The target was a bacteriophage protein, or possibly one domain of it: MSLLNSKTITIESGRDAGKTFVITEMPIVKADDWAMRALFTIANGGVDIGDIRPEMGMMAMAHVAIKALANIRAEDGIPLLNELLDCVQIVPSGGNARAIEFNADIRDVKTLFLLRKEALAIHIDFFTQGGGSDSNS

The starting minibinder was: NFFFGGPSGRKDIRLALYLVQVLVFLAQILYNIGRYLRRAAAGEADEEEFRRDLEEMMEDLEEAMEDLREAVEAAAQ

Modelled complex:
């Protein structure tokens, strides 16, 4: 049953060109758990969401982000990043989607960052659709 | 769950996700700087390739920061 959003991407350039991946959103309870752990991880890095204000310029936001990244513990951050990649399966030519064998299937580090970006993007759209207030959609 | 419990909780999750996006792109930049430095120490660095890659990554980071700023403005309405 495909009640979860998914997106298919094909790598356009580099050593991974032509490889196809399917990115599937996490089930709601798992996505909520991930988001909570991400918030706690960021908070432990010294950033409160309230520290980010609409009048801040780009340099002030960059400073807050750098401070957070410098203080985030690897044992907290790395699992969250790996869970984003767990949303992604590879679809070999003529084959079925399967778990990625990273050291064999991926040749370029930029591919890993693209996959994380796309996994984040599908979840950002999902979470912006739920539980809003006056501007709810 | 701090954000689980009503219609307004999703705004905070949205802000957190945009902040994570910024942090991921920043981490990518730092990783590539570290990779360049290790390759330079081994006499294998390509400065021109590194500069091009860094410029592309900076453009991505700027876009992610603008998305975060827009999300903060929307939440403060």

All structures and binding outcomes here were predicted by computation, and none was measured.

Step 1 paired R10Q with I13R, and the binder ended up with about the same predicted affinity. Its Arg10 had rested on target Gly130, whereas Gln10 only grazed target Phe127. Binder position 13, also in the first helix, left Phe127 for target Asp32, Ala35 and Met36, forming a salt bridge with the aspartate. Gains and losses may have cancelled, and neither mutation was kept.

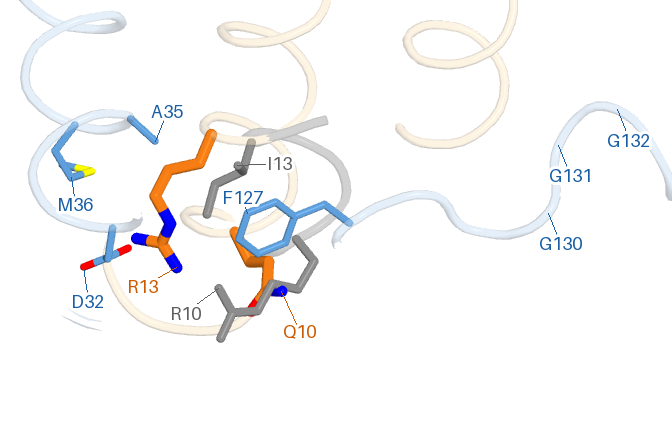
R10Q and I13R, with old side chains in gray, new ones in orange, and target residues including Asp32, Phe127 and Gly130 in blue. Here and below, any dashes link polar atoms that lie close in one sampled model; some don't hold up in repeat predictions, and the text doesn't count them.

Step 2 set M65F against the starting design, and predicted binding was stronger. In the binder's second helix, Met65 had touched target Met58 and Ala62. The phenylalanine kept both and reached target Met61, perhaps covering more of this nonpolar patch. This became the working design.

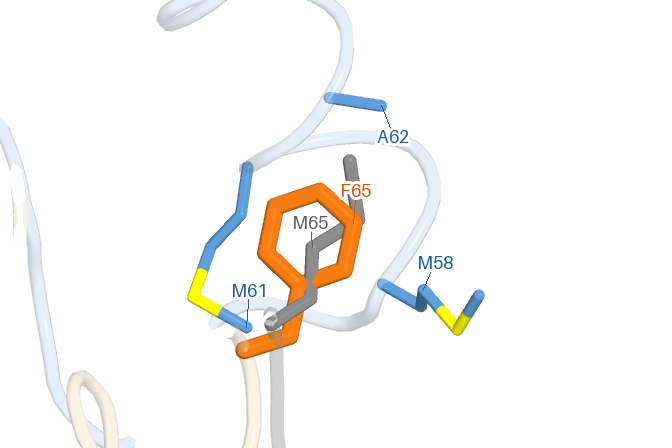
M65F beside target Met58, Met61 and Ala62.

Incorporating L30I and E62V in step 3 reduced predicted affinity, so both were dropped. Binder position 30 only skimmed target Leu69 with either side chain, while Val62 lost most of the contact Glu62 had made with target Met58. Binder Val24 also came away from target Leu81 and Leu120. Neither mutation could be blamed individually.

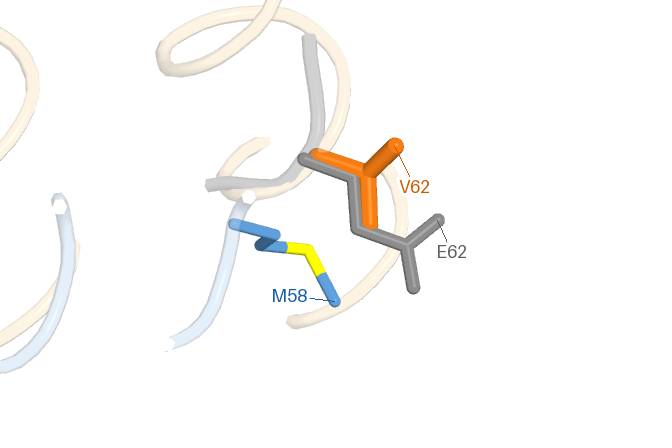
E62V beside target Met58.

F3N, in step 4, weakened modelled affinity for the target and was discarded. Neither phenylalanine nor asparagine at this binder loop position touched the target consistently, so the contacts did not explain the loss.

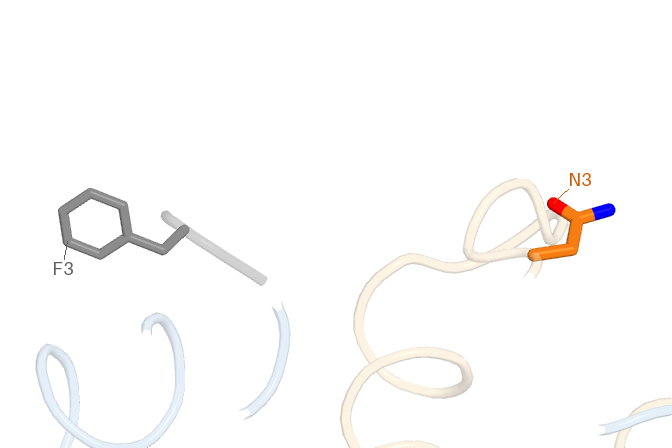
F3N, with the old binder overlaid on the new pose and no target residue near enough to draw.

With E62N present in step 5, the binder's hold was predicted to loosen. The glutamate had lain against target Met58, but the shorter asparagine merely brushed Met58 and Met61. Reach may have mattered here, as the earlier valine also suggested. Binder Glu62 stayed.

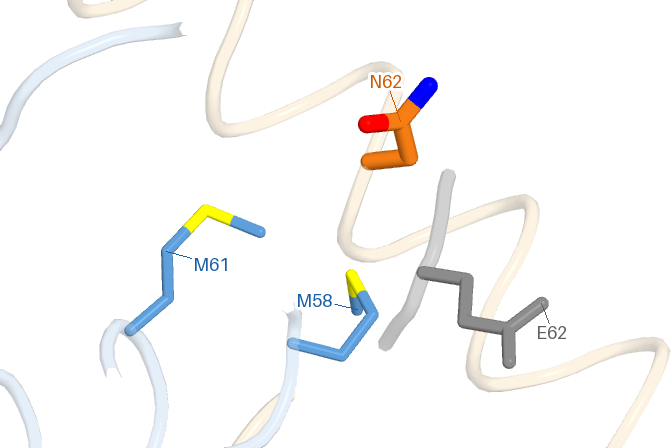
E62N near target Met58 and Met61.

As for L17F in step 6, the design ended up binding better in the prediction. Binder Leu17 had contacted target Trp34 and Phe127, whereas the phenylalanine settled against target Leu120, His123, Ile124 and Phe127. The broader ring plausibly suited this largely hydrophobic helix face, and it was carried forward.

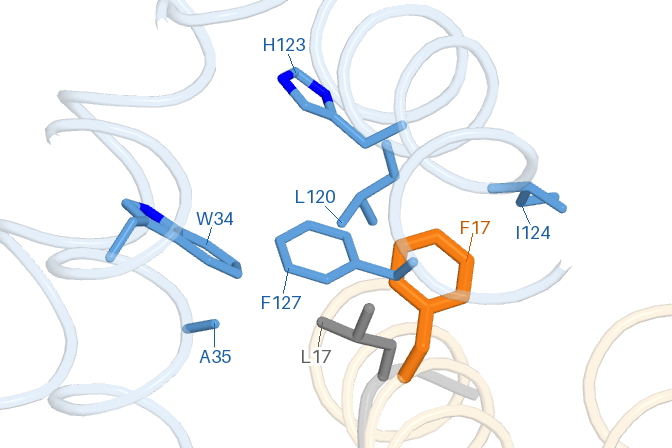
L17F among target Trp34, Leu120, His123, Ile124 and Phe127.

Step 7 compared the reversion F65M with the working design, and computed binding was stronger, so methionine was restored. Both side chains touched target Met58, Met61 and Ala62. Elsewhere, binder Phe4 gained target Met36 and binder Arg69 gained target Met61. Since the opposite swap had helped before L17F, the preference may have depended on context, but the local contacts did not explain it.

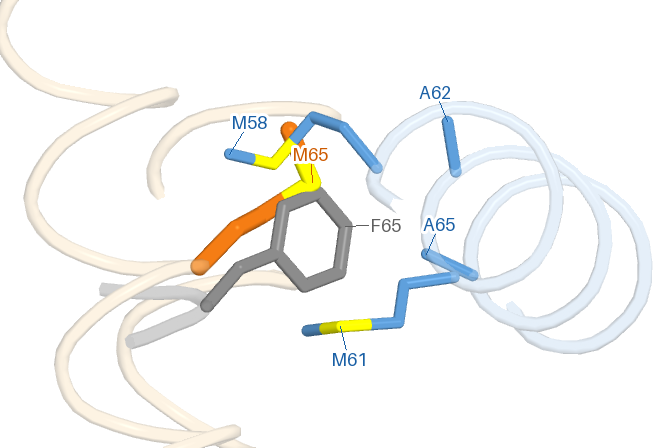
F65M beside target Met58, Met61, Ala62 and Ala65.

Incorporating I13R and Y18R in step 8 sharply reduced predicted affinity, and the pair was rejected. Binder Ile13 had only grazed target Phe127, while Arg13 contacted Phe127 and Ala35 and formed a salt bridge with target Asp32. Binder Arg18 pressed on hydrophobic target Ile124, which the tyrosine had just skimmed. Meanwhile, binder Phe4 lost target Met36 and Leu39, and binder Gln28 lost its packing against target Arg116.

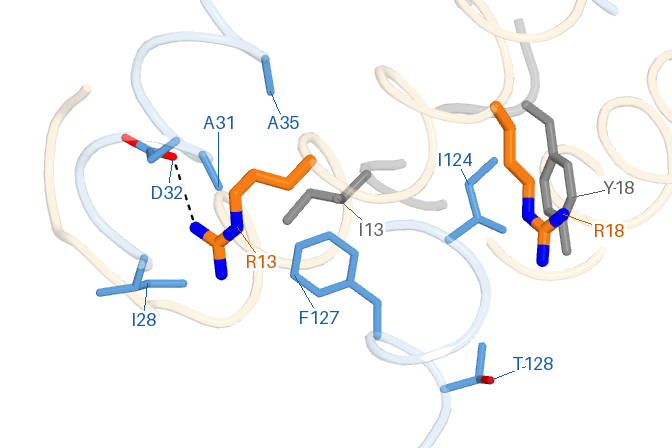
I13R and Y18R with target Asp32, Ala35, Ile124 and Phe127.

With I13R alone in step 9, the modelled hold loosened greatly, so Y18R was not needed for a large loss. The arginine again paired with target Asp32, while binder Phe4 left target Leu39, binder Val24 left target Leu81, and binder Gln28 lost its hydrogen bond to target Arg116. The salt bridge may have come at the expense of fit elsewhere. The working design was unchanged.

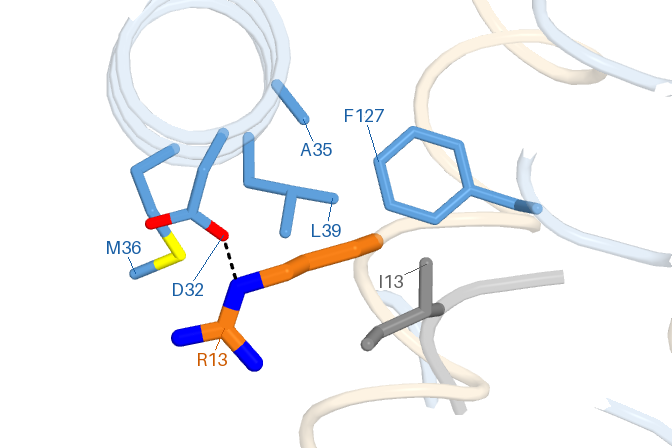
I13R near target Asp32, Ala35, Leu39 and Phe127.

Step 10 combined I13R with L15V, and the binder ended up with better predicted binding. This time its Arg13 lay against target Phe127 without the Asp32 salt bridge. Binder Val15 kept the leucine's contact with target Ile49, and binder Val20 gained target Leu120. The smaller residue at 15 may have let the helix sit differently, though L15V was never tried alone. Both mutations were kept.

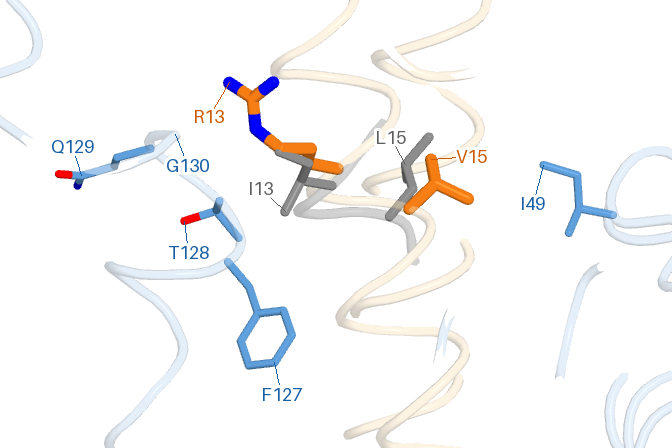
I13R and L15V with target Ile49 and Phe127.

In step 11, E49D and the working design were predicted to be equivalent. Binder Glu49 had formed a salt bridge with target Arg15 but also sat near the like charge of target Asp108. The shorter aspartate made no lasting contact, possibly shedding an attraction and a repulsion together. The glutamate was retained.

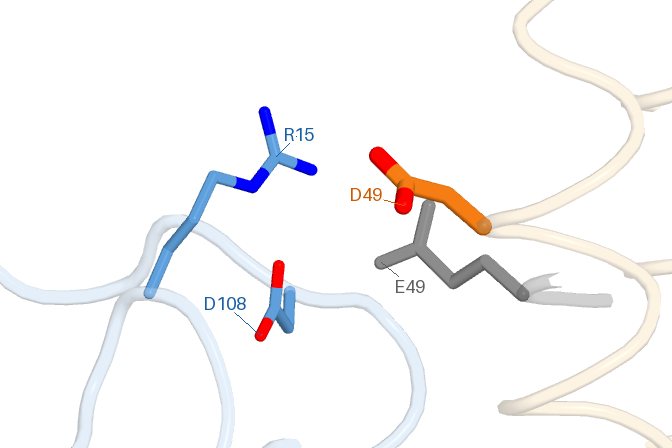
E49D near target Arg15 and Asp108.

Incorporating Y18V and D60Y in step 12 cut computed affinity severely. Binder Val18 lost the tyrosine's contact with target Ile124. Binder Tyr60 still touched target Phe113 and Lys117 and added Leu114, but could not replace the aspartate's salt bridge to Lys117. Either loss could have mattered, and both mutations were dropped.

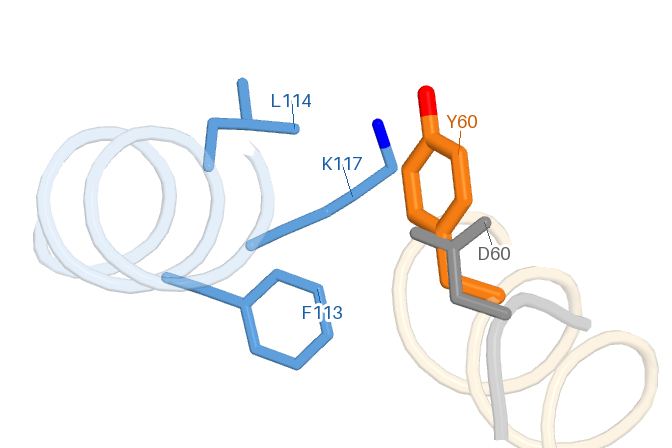
D60Y beside target Phe113, Leu114 and Lys117.

R13Y, in step 13, greatly weakened predicted affinity and was set aside. Where the arginine had rested on target Phe127, the tyrosine only brushed it and Ala35. The hydrogen bond from binder Gln28 to target Arg116 also disappeared. A rigid ring may have been unable to lie where the flexible arginine had.

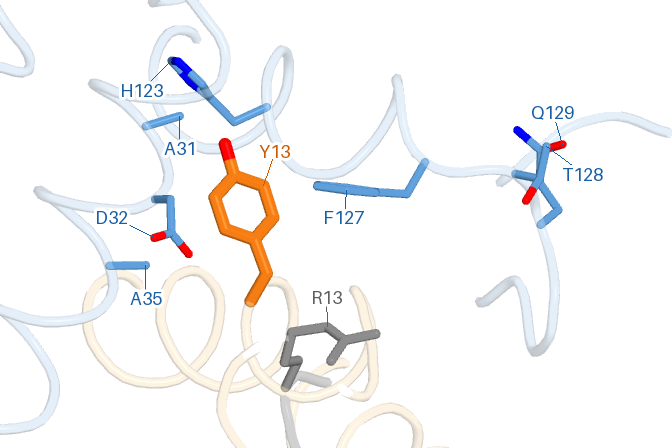
R13Y near target Asp32, Ala35 and Phe127.

With R69Y present in step 14, the binder's grip was predicted to stay about the same. Its Arg69 had touched target Pro54 and Met61 and hydrogen-bonded to the proline's backbone. Tyrosine gave up that bond but added target Met58, so extra nonpolar contact may have compensated. The arginine stayed.

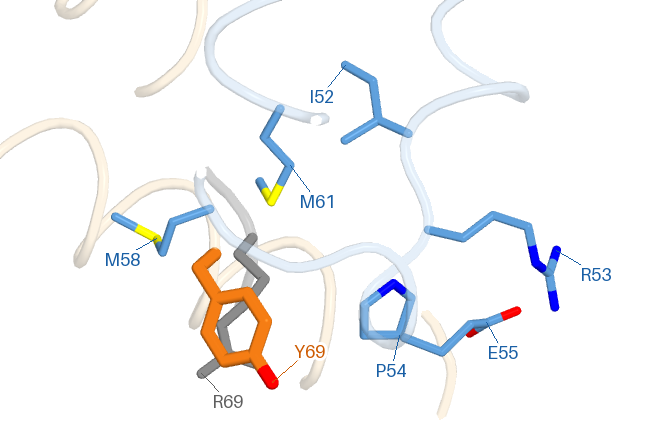
R69Y beside target Pro54, Met58 and Met61.

As for R10Q alone in step 15, modelled binding ended up much as before, and the mutation was not kept. Arginine had only skimmed target Thr128, and glutamine did the same with Thr128 and Gln129, consistent with a tolerant position at the interface's edge.

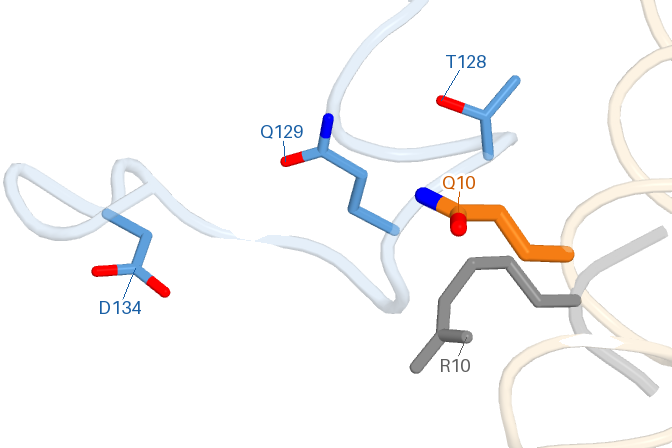
R10Q near target Thr128, Gln129 and Asp134.

Step 16 put F17N against the working design, and predicted binding was far weaker. Binder Phe17 had spanned target Leu120, Ile124 and Phe127, but asparagine reached only Phe127. Nearby binder Arg13, Tyr18 and Val20 lost contacts too. A small polar residue probably left this hydrophobic surface poorly covered, and the phenylalanine remained.

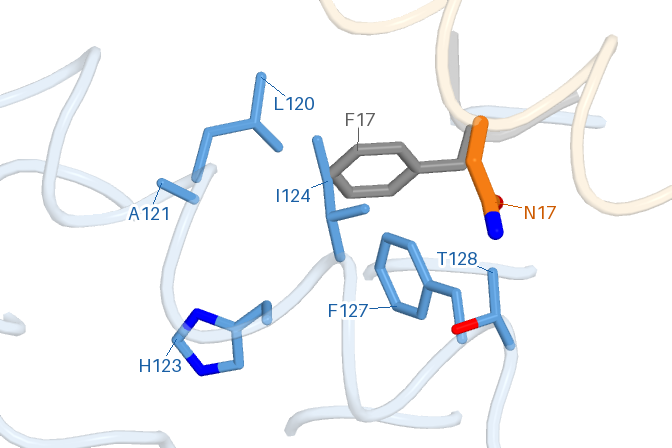
F17N among target Leu120, Ile124 and Phe127.

Incorporating L19D in step 17 reduced expected affinity drastically, and it was rejected. Binder Leu19 had only lightly touched target Ile42 and Val47. The aspartate found no stable partner and the binder shifted, with its Leu23 leaving target Ala65 and its Leu26 leaving target Ile66. The likely cost was placing a charge beside nonpolar side chains.

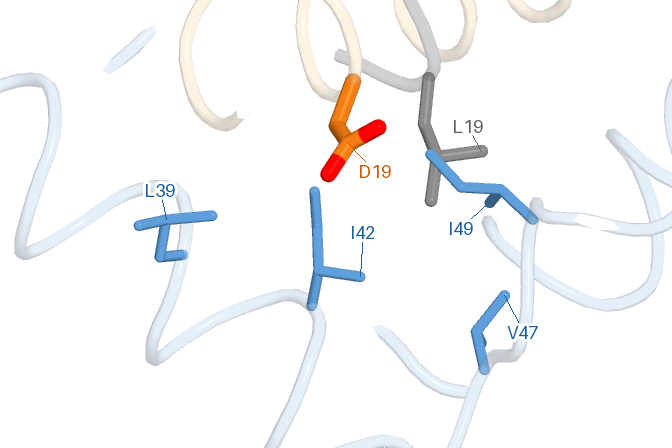
L19D near target Leu39, Ile42, Val47 and Ile49.

E73D, in step 18, weakened predicted affinity by a large margin and was also rejected. Binder Glu73 had leaned on target Pro54, whereas aspartate held no consistent contact. The pose moved, and binder Phe25 and Ile29 came off target Phe113. With charge unchanged, length may have mattered, although the local contact hardly explained so large an effect.

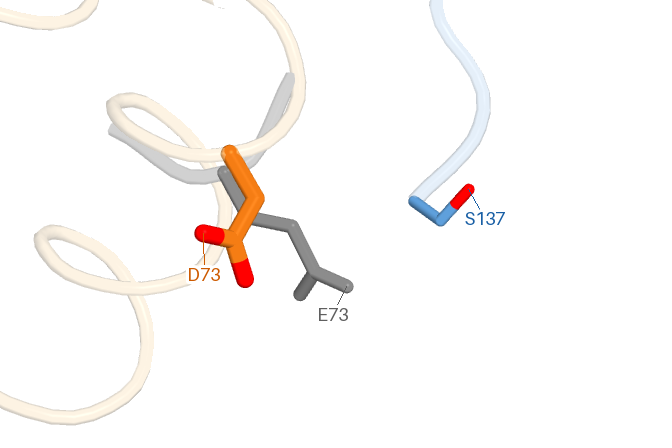
E73D with target Ser137, the old binder overlaid on the new pose.

With F17I present in step 19, the computed hold stayed about level. Isoleucine kept target Ile124 and Phe127 and traded Leu120 for Leu39 and Thr128, suggesting that an aromatic ring was not essential. The working design kept Phe17.

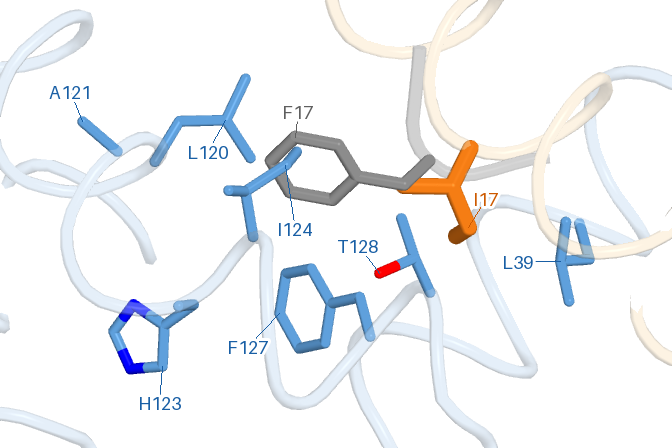
F17I among target Leu39, Leu120, Ile124, Phe127 and Thr128.

The best design overall came from step 10, carried I13R, L15V and L17F, and was predicted to bind far better than the start: NFFFGGPSGRKDRRVAFYLVQVLVFLAQILYNIGRYLRRAAAGEADEEEFRRDLEEMMEDLEEAMEDLREAVEAAAQ

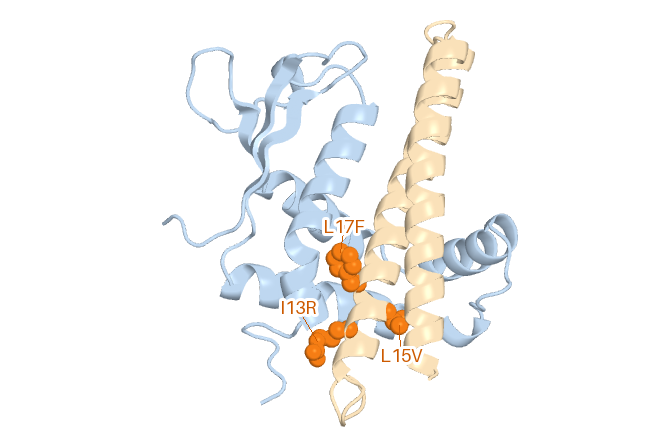
The final complex, with the target in pale blue, the binder in pale orange, and side chains that differ from the start as orange spheres.

The predictions favored a largely hydrophobic face on the binder's first helix. Its Val20, Leu23, Val24, Leu26 and Ala27 covered a target surface including Ile42, Ala65, Leu69 and Leu81, while its Phe25, Gln28 and Ile29 met target Phe113, though none of these was varied. Binder position 17 did best with phenylalanine or isoleucine against target Ile124 and Phe127. Binder Arg13 was favored only alongside Val15, where it lay on target Phe127.

On the second helix, the predictions favored keeping binder Glu62 and Glu73, long enough to reach target Met58 and Pro54, and a nonpolar residue at 65, ultimately methionine. Binder Asp60 opposite target Lys117 also seemed worth keeping, although it was never changed alone, while positions 10, 49 and 69 tolerated the swaps tried. The changes to avoid in the binder were asparagine at 3 or 17, tyrosine at 13, a negative charge at 19, and shorter side chains at 62 or 73. A salt bridge to target Asp32 never came with better predicted binding.